The target was Peptidase M15A C-terminal domain-containing protein.

Target sequence: MKKISTFVSYKEATASATAARLGIDNTPGTETLKRMAYVADRVHTPLREHFNIPIPVTSFYRSSKLNSAIGGARSSQHVKGEAMDLDLGSGVNGVQNRDLFEYIRKYLAFDQLIWEFGTGEDPDWVHVSLVKEGNRREILKATKVNGKTTYVPYN

Starting minibinder: MTEEEFAELVERLEALFRRYDAAVAAGGSAFRELFSDPADARQFRRDLQLFDRGRFVYRRRRFYRRR

In silico complex, binder last:
Amino acid sequence: MKKISTFVSYKEATASATAARLGIDNTPGTETLKRMAYVADRVHTPLREHFNIPIPVTSFYRSSKLNSAIGGARSSQHVKGEAMDLDLGSGVNGVQNRDLFEYIRKYLAFDQLIWEFGTGEDPDWVHVSLVKEGNRREILKATKVNGKTTYVPYN
Amino acid sequence: MTEEEFAELVERLEALFRRYDAAVAAGGSAFRELFSDPADARQFRRDLQLFDRGRFVYRRRRFYRRR
């Protein structure tokens, strides 16, 4: 198995420089892989087909140990294979992180969609989660208030 | 962040990884022996997140090592 969806490889979905450096196992179980495939097929695939650009998945599956090591929330959907982070860096062919965010918000199903930080018209990255049932369509912005990360509704 | 800021991040992480390796070699459990100040631990965790992201976004240099 080399791919979990049309445009996302197993390697990209499970790779972590931190996990490799610290010797942390980041192998998802079968049920987690199914959730990852579901998310990628319904979010990443439509984004790739619409924008026709490479869209790096900079974080997807995180084992509990990896998540703890990088300071992720204990309830993180990355640990369940339900969330991925997308980041175009400085942009690809005129497409920016804000364009990914707006397309997901307008056209796709999601549980949680987060505009992660950013100092201009773009977030630093986009966090998106999707589940089979009970998607909240929660739209948040991560900001810093007095040095602390705060999540607020963002519409 | 800029490419320059990322290069500084990588240098900072390499120093901490050397300390981590030394702590493990001395029989320690590694993480909790790296930091006495919680602020430094929080910064290290943020740096690790950026390191994972940077691997796919800032590809001009190899900035992680295989084991």
């Amino acid at each position: 198995m080399k791919k979990i969806s049309t445009f996302v490889s197993y390697k990209e979905a499970t790779a972590s420089a931190t996990a490799a450096r610290l010797g942390i196992d980041n192998t998802p179980g079968t049920e987690t892989l199914k959730r990852m495939a579901y998310v990628a097929d319904r979010v990443h695939t439509p984004l790739r087909e619409h924008f026709n650009i490479p869209i790096p998945v900079t974080s997807f599956y995180r084992s509990s140990k990896l998540n703890s090591a990088i300071g992720g929330a204990r309830s993180s959907q990355h640990v369940k294979g339900e969330a991925m982070d997308l980041d175009l860096g400085s942009g690809v062919n005129g497409v920016q992180n804000r364009d990914l965010f707006e397309y997901i918000r307008k056209y796709l199903a999601f549980d949680q969609l987060i505009w992660e930080f950013g100092t201009g018209e773009d977030p630093d990255w986009v966090h998106v989660s999707l589940v089979k049932e009970g998607n909240r369509r929660e739209i948040l912005k991560a900001t810093k208030v007095n040095g602390k990360t705060t999540y607020v509704p963002y519409n | 962040m800029t490419e320059e800021e990322f290069a500084e991040l990588v240098e900072r992480l390499e120093a901490l990884f050397r300390r981590y390796d030394a702590a493990v070699a001395a029989g320690g459990s590694a993480f909790r022996e790296l930091f006495s100040d919680p602020a430094d631990a929080r910064q290290f965790r943020r740096d690790l997140q950026l390191f994972d992201r940077g691997r796919f976004v800032y590809r001009r240099r190899r900035f992680y090592r295989r084991r």

All structures and binding outcomes described here were computed, and none was measured in an assay.

The first mutant, R46->Q + V57->I + R67->H, left predicted binding essentially unchanged. Neither it nor the starting design could be placed reliably on the target, so these mutations in the binder's second helix and terminal loop had no contacts to compare. The starting design remained the reference.

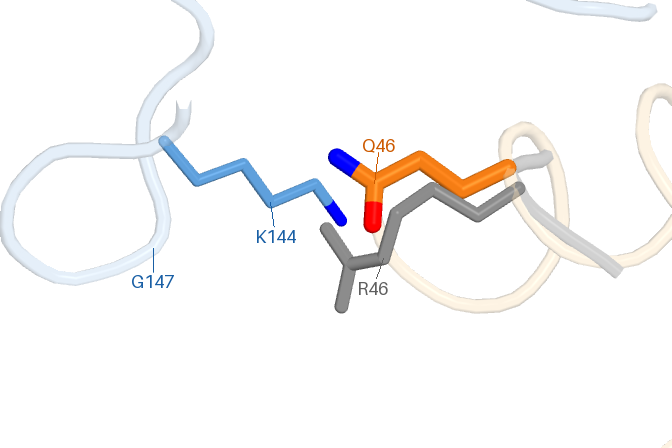
R46->Q near target K144 and G147, with the old side chain in gray, the new one in orange and target residues in blue. Here and below, any dashes link polar atoms that lie close in one sampled model; the text goes by what most predictions agree on, which may be fewer bonds.

Q49->D, in the second helix, was predicted to improve binding and became the reference. The binder now adopted a defined pose, with D49 against target I70. That contact alone did not explain why an aspartate was favored, although a carboxylate might have tempered this arginine-rich helix's positive charge.

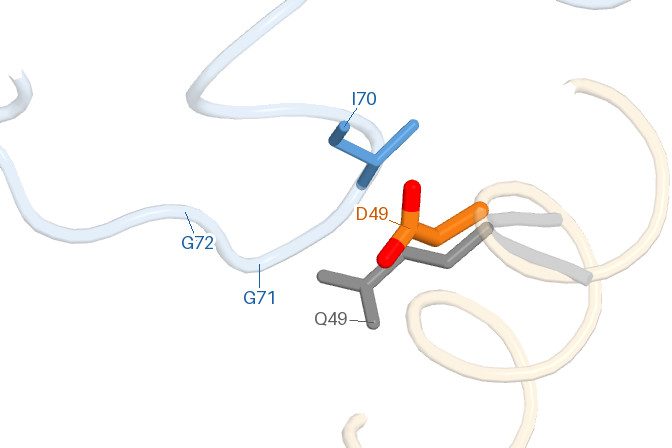
Q49->D beside target I70, G71 and G72.

F17->Q + R45->M + D52->M brought a large predicted loss and was discarded. In the reference, F17 on the first helix lay against target R21 and L22, R45 covered target A69 to G71, and D52 hydrogen-bonded to target S16, T18 and the backbone of A17 and T18. With all three replaced, no reliable pose remained.

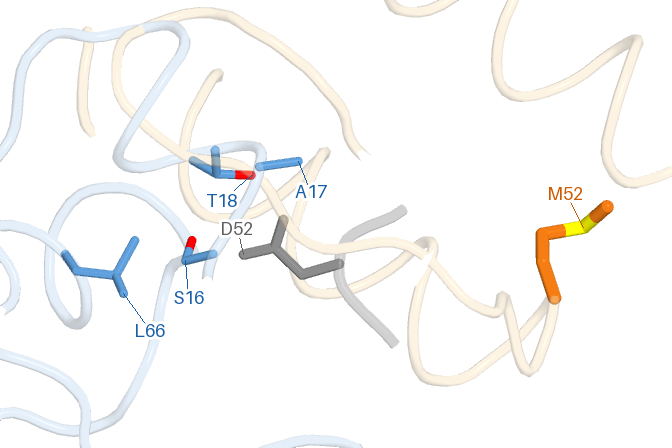
D52->M overlaid on the reference pose, near target S16, A17, T18 and L66.

F17->H + L48->W + F51->L + D52->F was also expected to hurt binding severely. L48 had touched target T18 and hydrogen-bonded to it through its own backbone, while F51 had rested on target A17. Bulky rings at 48 and 52 may have crowded this patch, and phenylalanine could not accept the aspartate's hydrogen bonds. The binder's placement became uncertain.

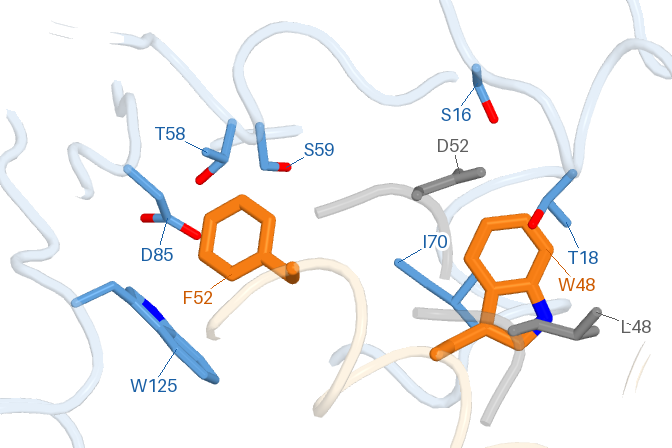
D52->F + L48->W overlaid on the reference pose, with target S16, T18, S59 and I70.

R32->D + V57->R + R60->N gave a predicted gain and was carried forward. Loop position 32 and helical position 60 had no persistent target contact before or after. V57 had touched target D87, whereas R57 reached target G89. Either this longer reach or the lower net positive charge could have contributed, but no mutation was isolated.

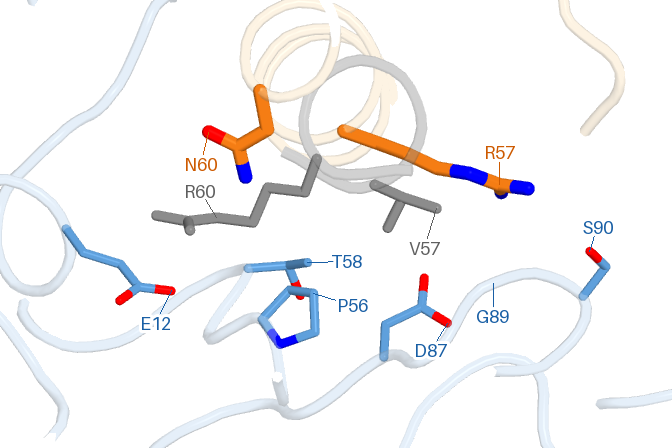
V57->R + R60->N near target E12, T58, D87 and G89.

F31->Y + L48->Q + D52->N was predicted to diminish binding sharply, and the reference was kept. F31, in the loop between the helices, had contacted target L22 and A69. The mutations added polarity at 31 and 48 and exchanged a hydrogen-bond acceptor at 52 for a donor. Any of these might have accounted for the lack of a convincing complex.

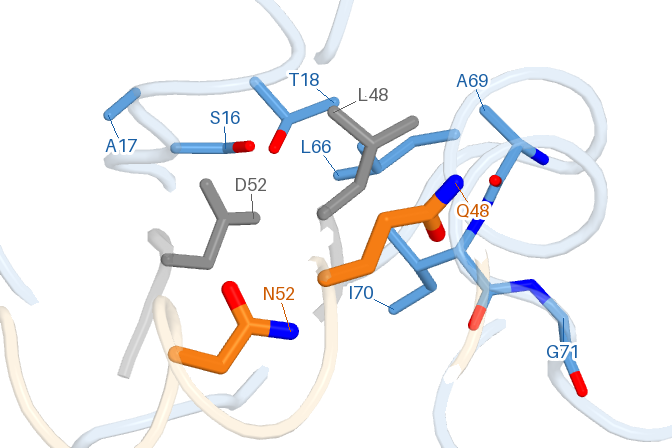
D52->N + L48->Q overlaid on the reference pose, near target S16, T18, A69 and I70.

For F31->M + D49->T + R53->L, the prediction was again a heavy loss, with no dependable pose. Besides altering the contacts of F31 and D49, it removed R53, which had formed a salt bridge with target D85 and lain against target W125, despite the nearby positive charge of target R62. Leucine could not supply that ionic pairing.

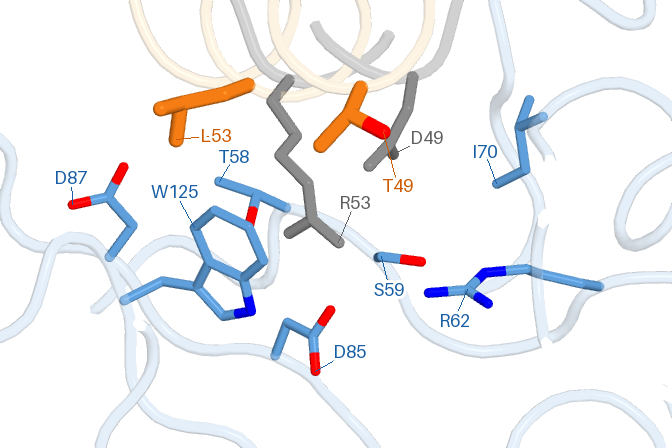
R53->L + D49->T overlaid on the reference pose, with target R62, I70, D85 and W125.

R45->L alone was predicted to impair binding drastically, leaving the binder without a settled position. R45 had extended along target A69, I70 and G71 and hydrogen-bonded to the backbone of target S68. Leucine is shorter and has no side-chain donor, which suggested that this site needed reach and a polar tip as well as nonpolar packing.

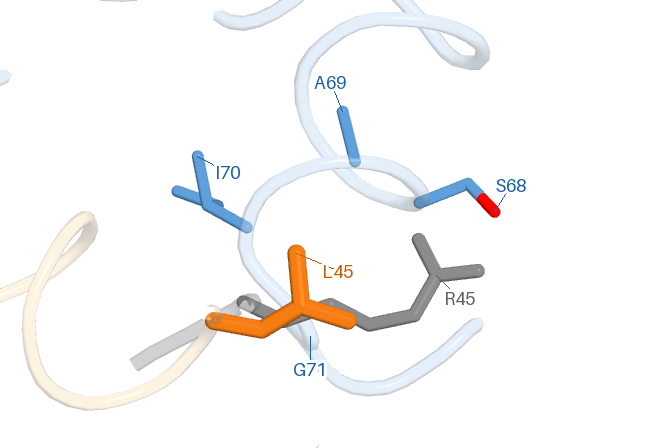
R45->L beside target S68, A69, I70 and G71.

A large predicted loss likewise followed R18->Q + R45->S + D52->M. R18, on the first helix, had made no lasting target contact. The disappearance of a defined pose more plausibly reflected serine's inability to span target S68 to G71, or methionine's inability to replace the hydrogen bonds of D52.

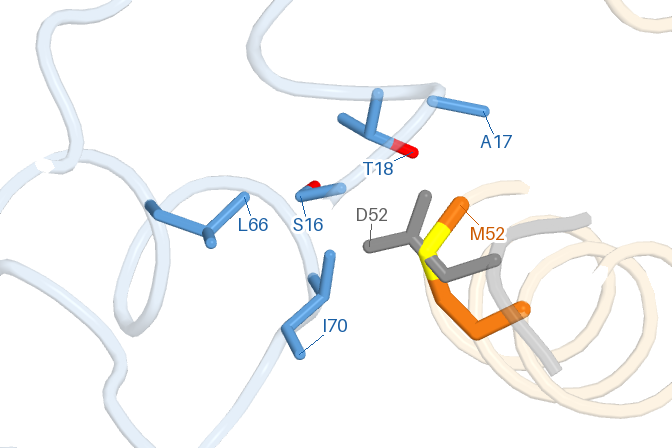
D52->M overlaid on the reference pose, near target S16, A17, T18 and I70.

D52->S + R53->H + F63->Y was expected to hurt binding badly and yielded no credible complex. F63 had not engaged the target steadily. Serine and histidine, although polar, are shorter and largely uncharged, and probably could not reproduce the bonds from D52 to target S16 and T18 or from R53 to target D85.

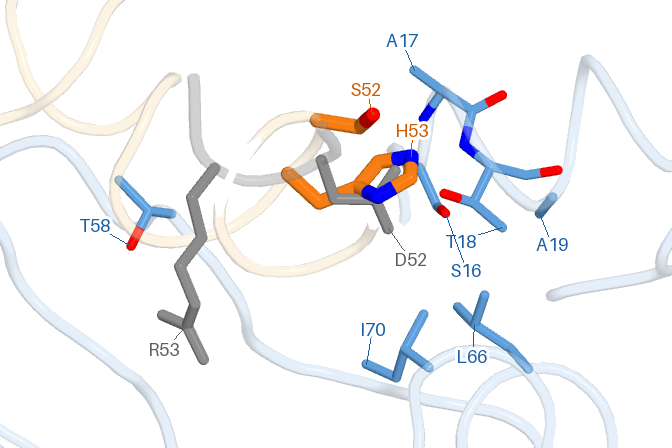
D52->S + R53->H overlaid on the reference pose, with target S16, T18 and T58.

F17->Y + Y20->S + D21->L + L48->Q was predicted to impair binding greatly, and was also set aside. On the first helix, F17 and Y20 had both contacted target L22, and D21 had formed a salt bridge with target R21. The mutant, which could not be docked reliably, gave up the ring at 20 and the charge at 21 while making 48 polar, so the causes were inseparable.

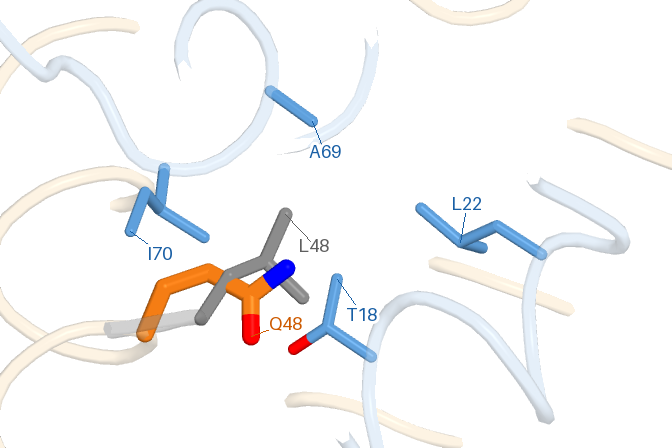
L48->Q overlaid on the reference pose, near target T18, L22, A69 and I70.

F51->Y + R55->A + Y58->F was predicted to boost binding substantially and became the reference. Y51 kept the contact with target A17 and added target T18. A55 only grazed A17, where R55 had packed, and position 58 still lacked a steady contact. Elsewhere, Y20 gained a hydrogen bond to the backbone of target L22, and L48 also reached L22. Trimming the arginine may have let the binder settle closer, though the gain belonged to the set.

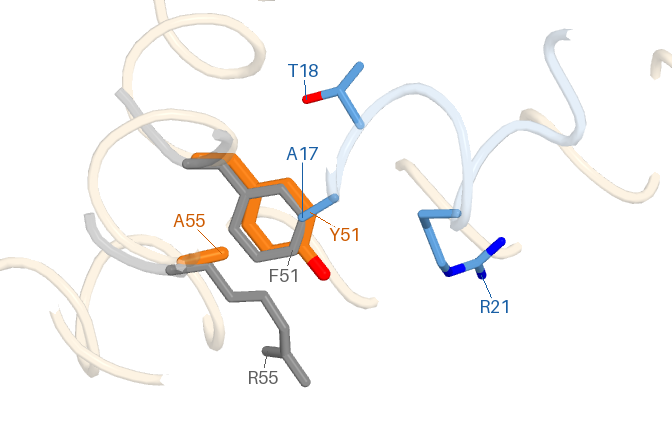
F51->Y + R55->A beside target A17, T18 and R21.

R53->P + F56->S + R59->G produced a steep predicted loss and an unresolved pose. It removed the salt bridge to target D85 and the ring that had lain across target E12 and P56 to T58; R59 had no stable contact. Proline and glycine probably also destabilized the second helix.

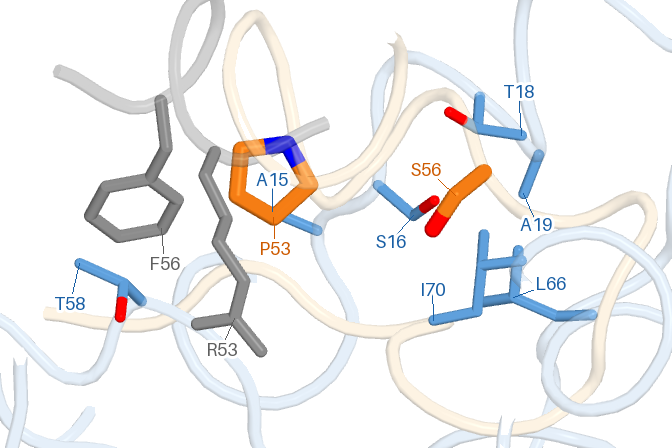
F56->S + R53->P overlaid on the reference pose, near target A15, S16, T18 and T58.

F17->M was predicted to diminish binding and was not retained. Methionine still touched target R21 and L22, but Y20 lost its hydrogen bond to the L22 backbone. The flat, rigid ring seemed to fit this surface better than a flexible chain.

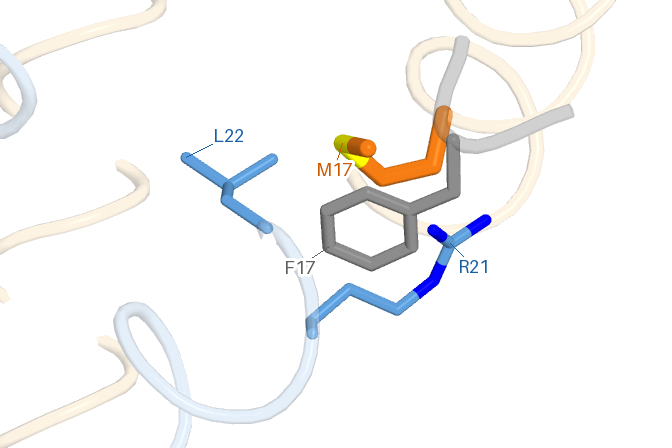
F17->M against target R21 and L22.

E8->A + A15->P + A30->S + F56->M was expected to help binding and was adopted. Positions 8, 15 and 30 had no sustained target contact in either form. M56 kept target E12 and T58 but released target P56 and V57. R57 shifted from target G89 to T58, F63 met target K11, and Y64 hydrogen-bonded to target E12, while Y20's hydrogen bond and L48's contact to target L22 disappeared. The slimmer methionine may have allowed the helix's far end to approach, but it was not tested alone.

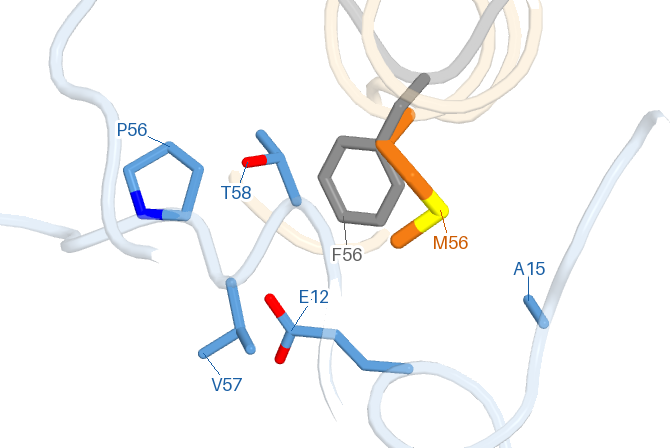
F56->M among target E12, P56, V57 and T58.

R45->F + D52->I + R57->L led to a large predicted loss, with no trustworthy pose. Nonpolar side chains replaced the hydrogen-bonding groups directed at target S68, S16 and T18, and also R57, which by then formed a salt bridge with target D87. Packing alone apparently could not compensate.

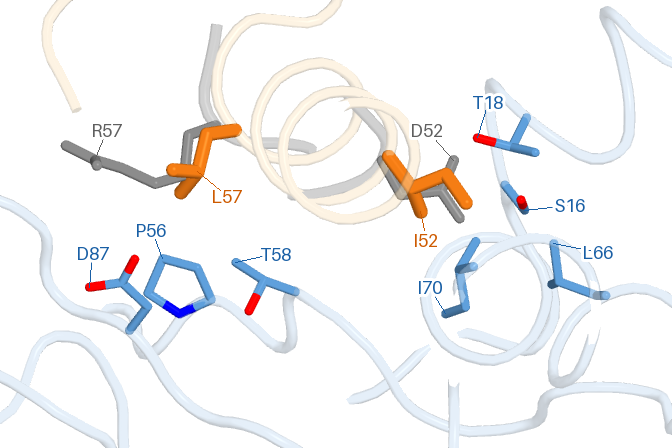
D52->I + R57->L overlaid on the reference pose, with target S16, T18, T58 and D87.

The best design overall was therefore the reference established by E8->A + A15->P + A30->S + F56->M. It had a well-defined modelled interface and was predicted to bind far better than the start.

Final sequence: MTEEEFAALVERLEPLFRRYDAAVAAGGSSFDELFSDPADARQFRRDLDLYDRGAMRFRNRRFYRRR

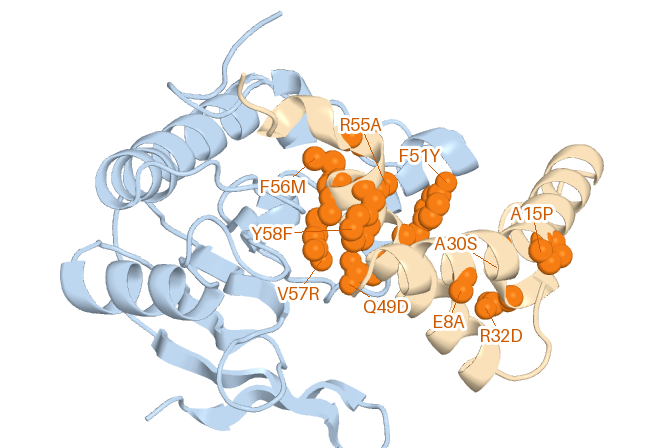
The final complex, with the target in pale blue, the binder in pale orange and side chains differing from the start as orange spheres.

The predictions favored a second helix with specific polar anchors: R45 along target S68 to G71, D52 at target S16 to T18, and R53 and R57 opposite target D85 and D87. Single mutations supported arginine at 45, aspartate at 49 and phenylalanine at 17. Every mutant altering D52 or R53 fared far worse, though always with other mutations present.

Around these anchors, the favored design placed F17, Y20 and F31 on target L22, D21 opposite target R21, L48 and Y51 at target T18, and M56, F63 and Y64 around target E12, with a small residue at 55. The predictions argued against shortening the anchors or making them nonpolar, and against helix-breaking residues in the second helix's binding segment.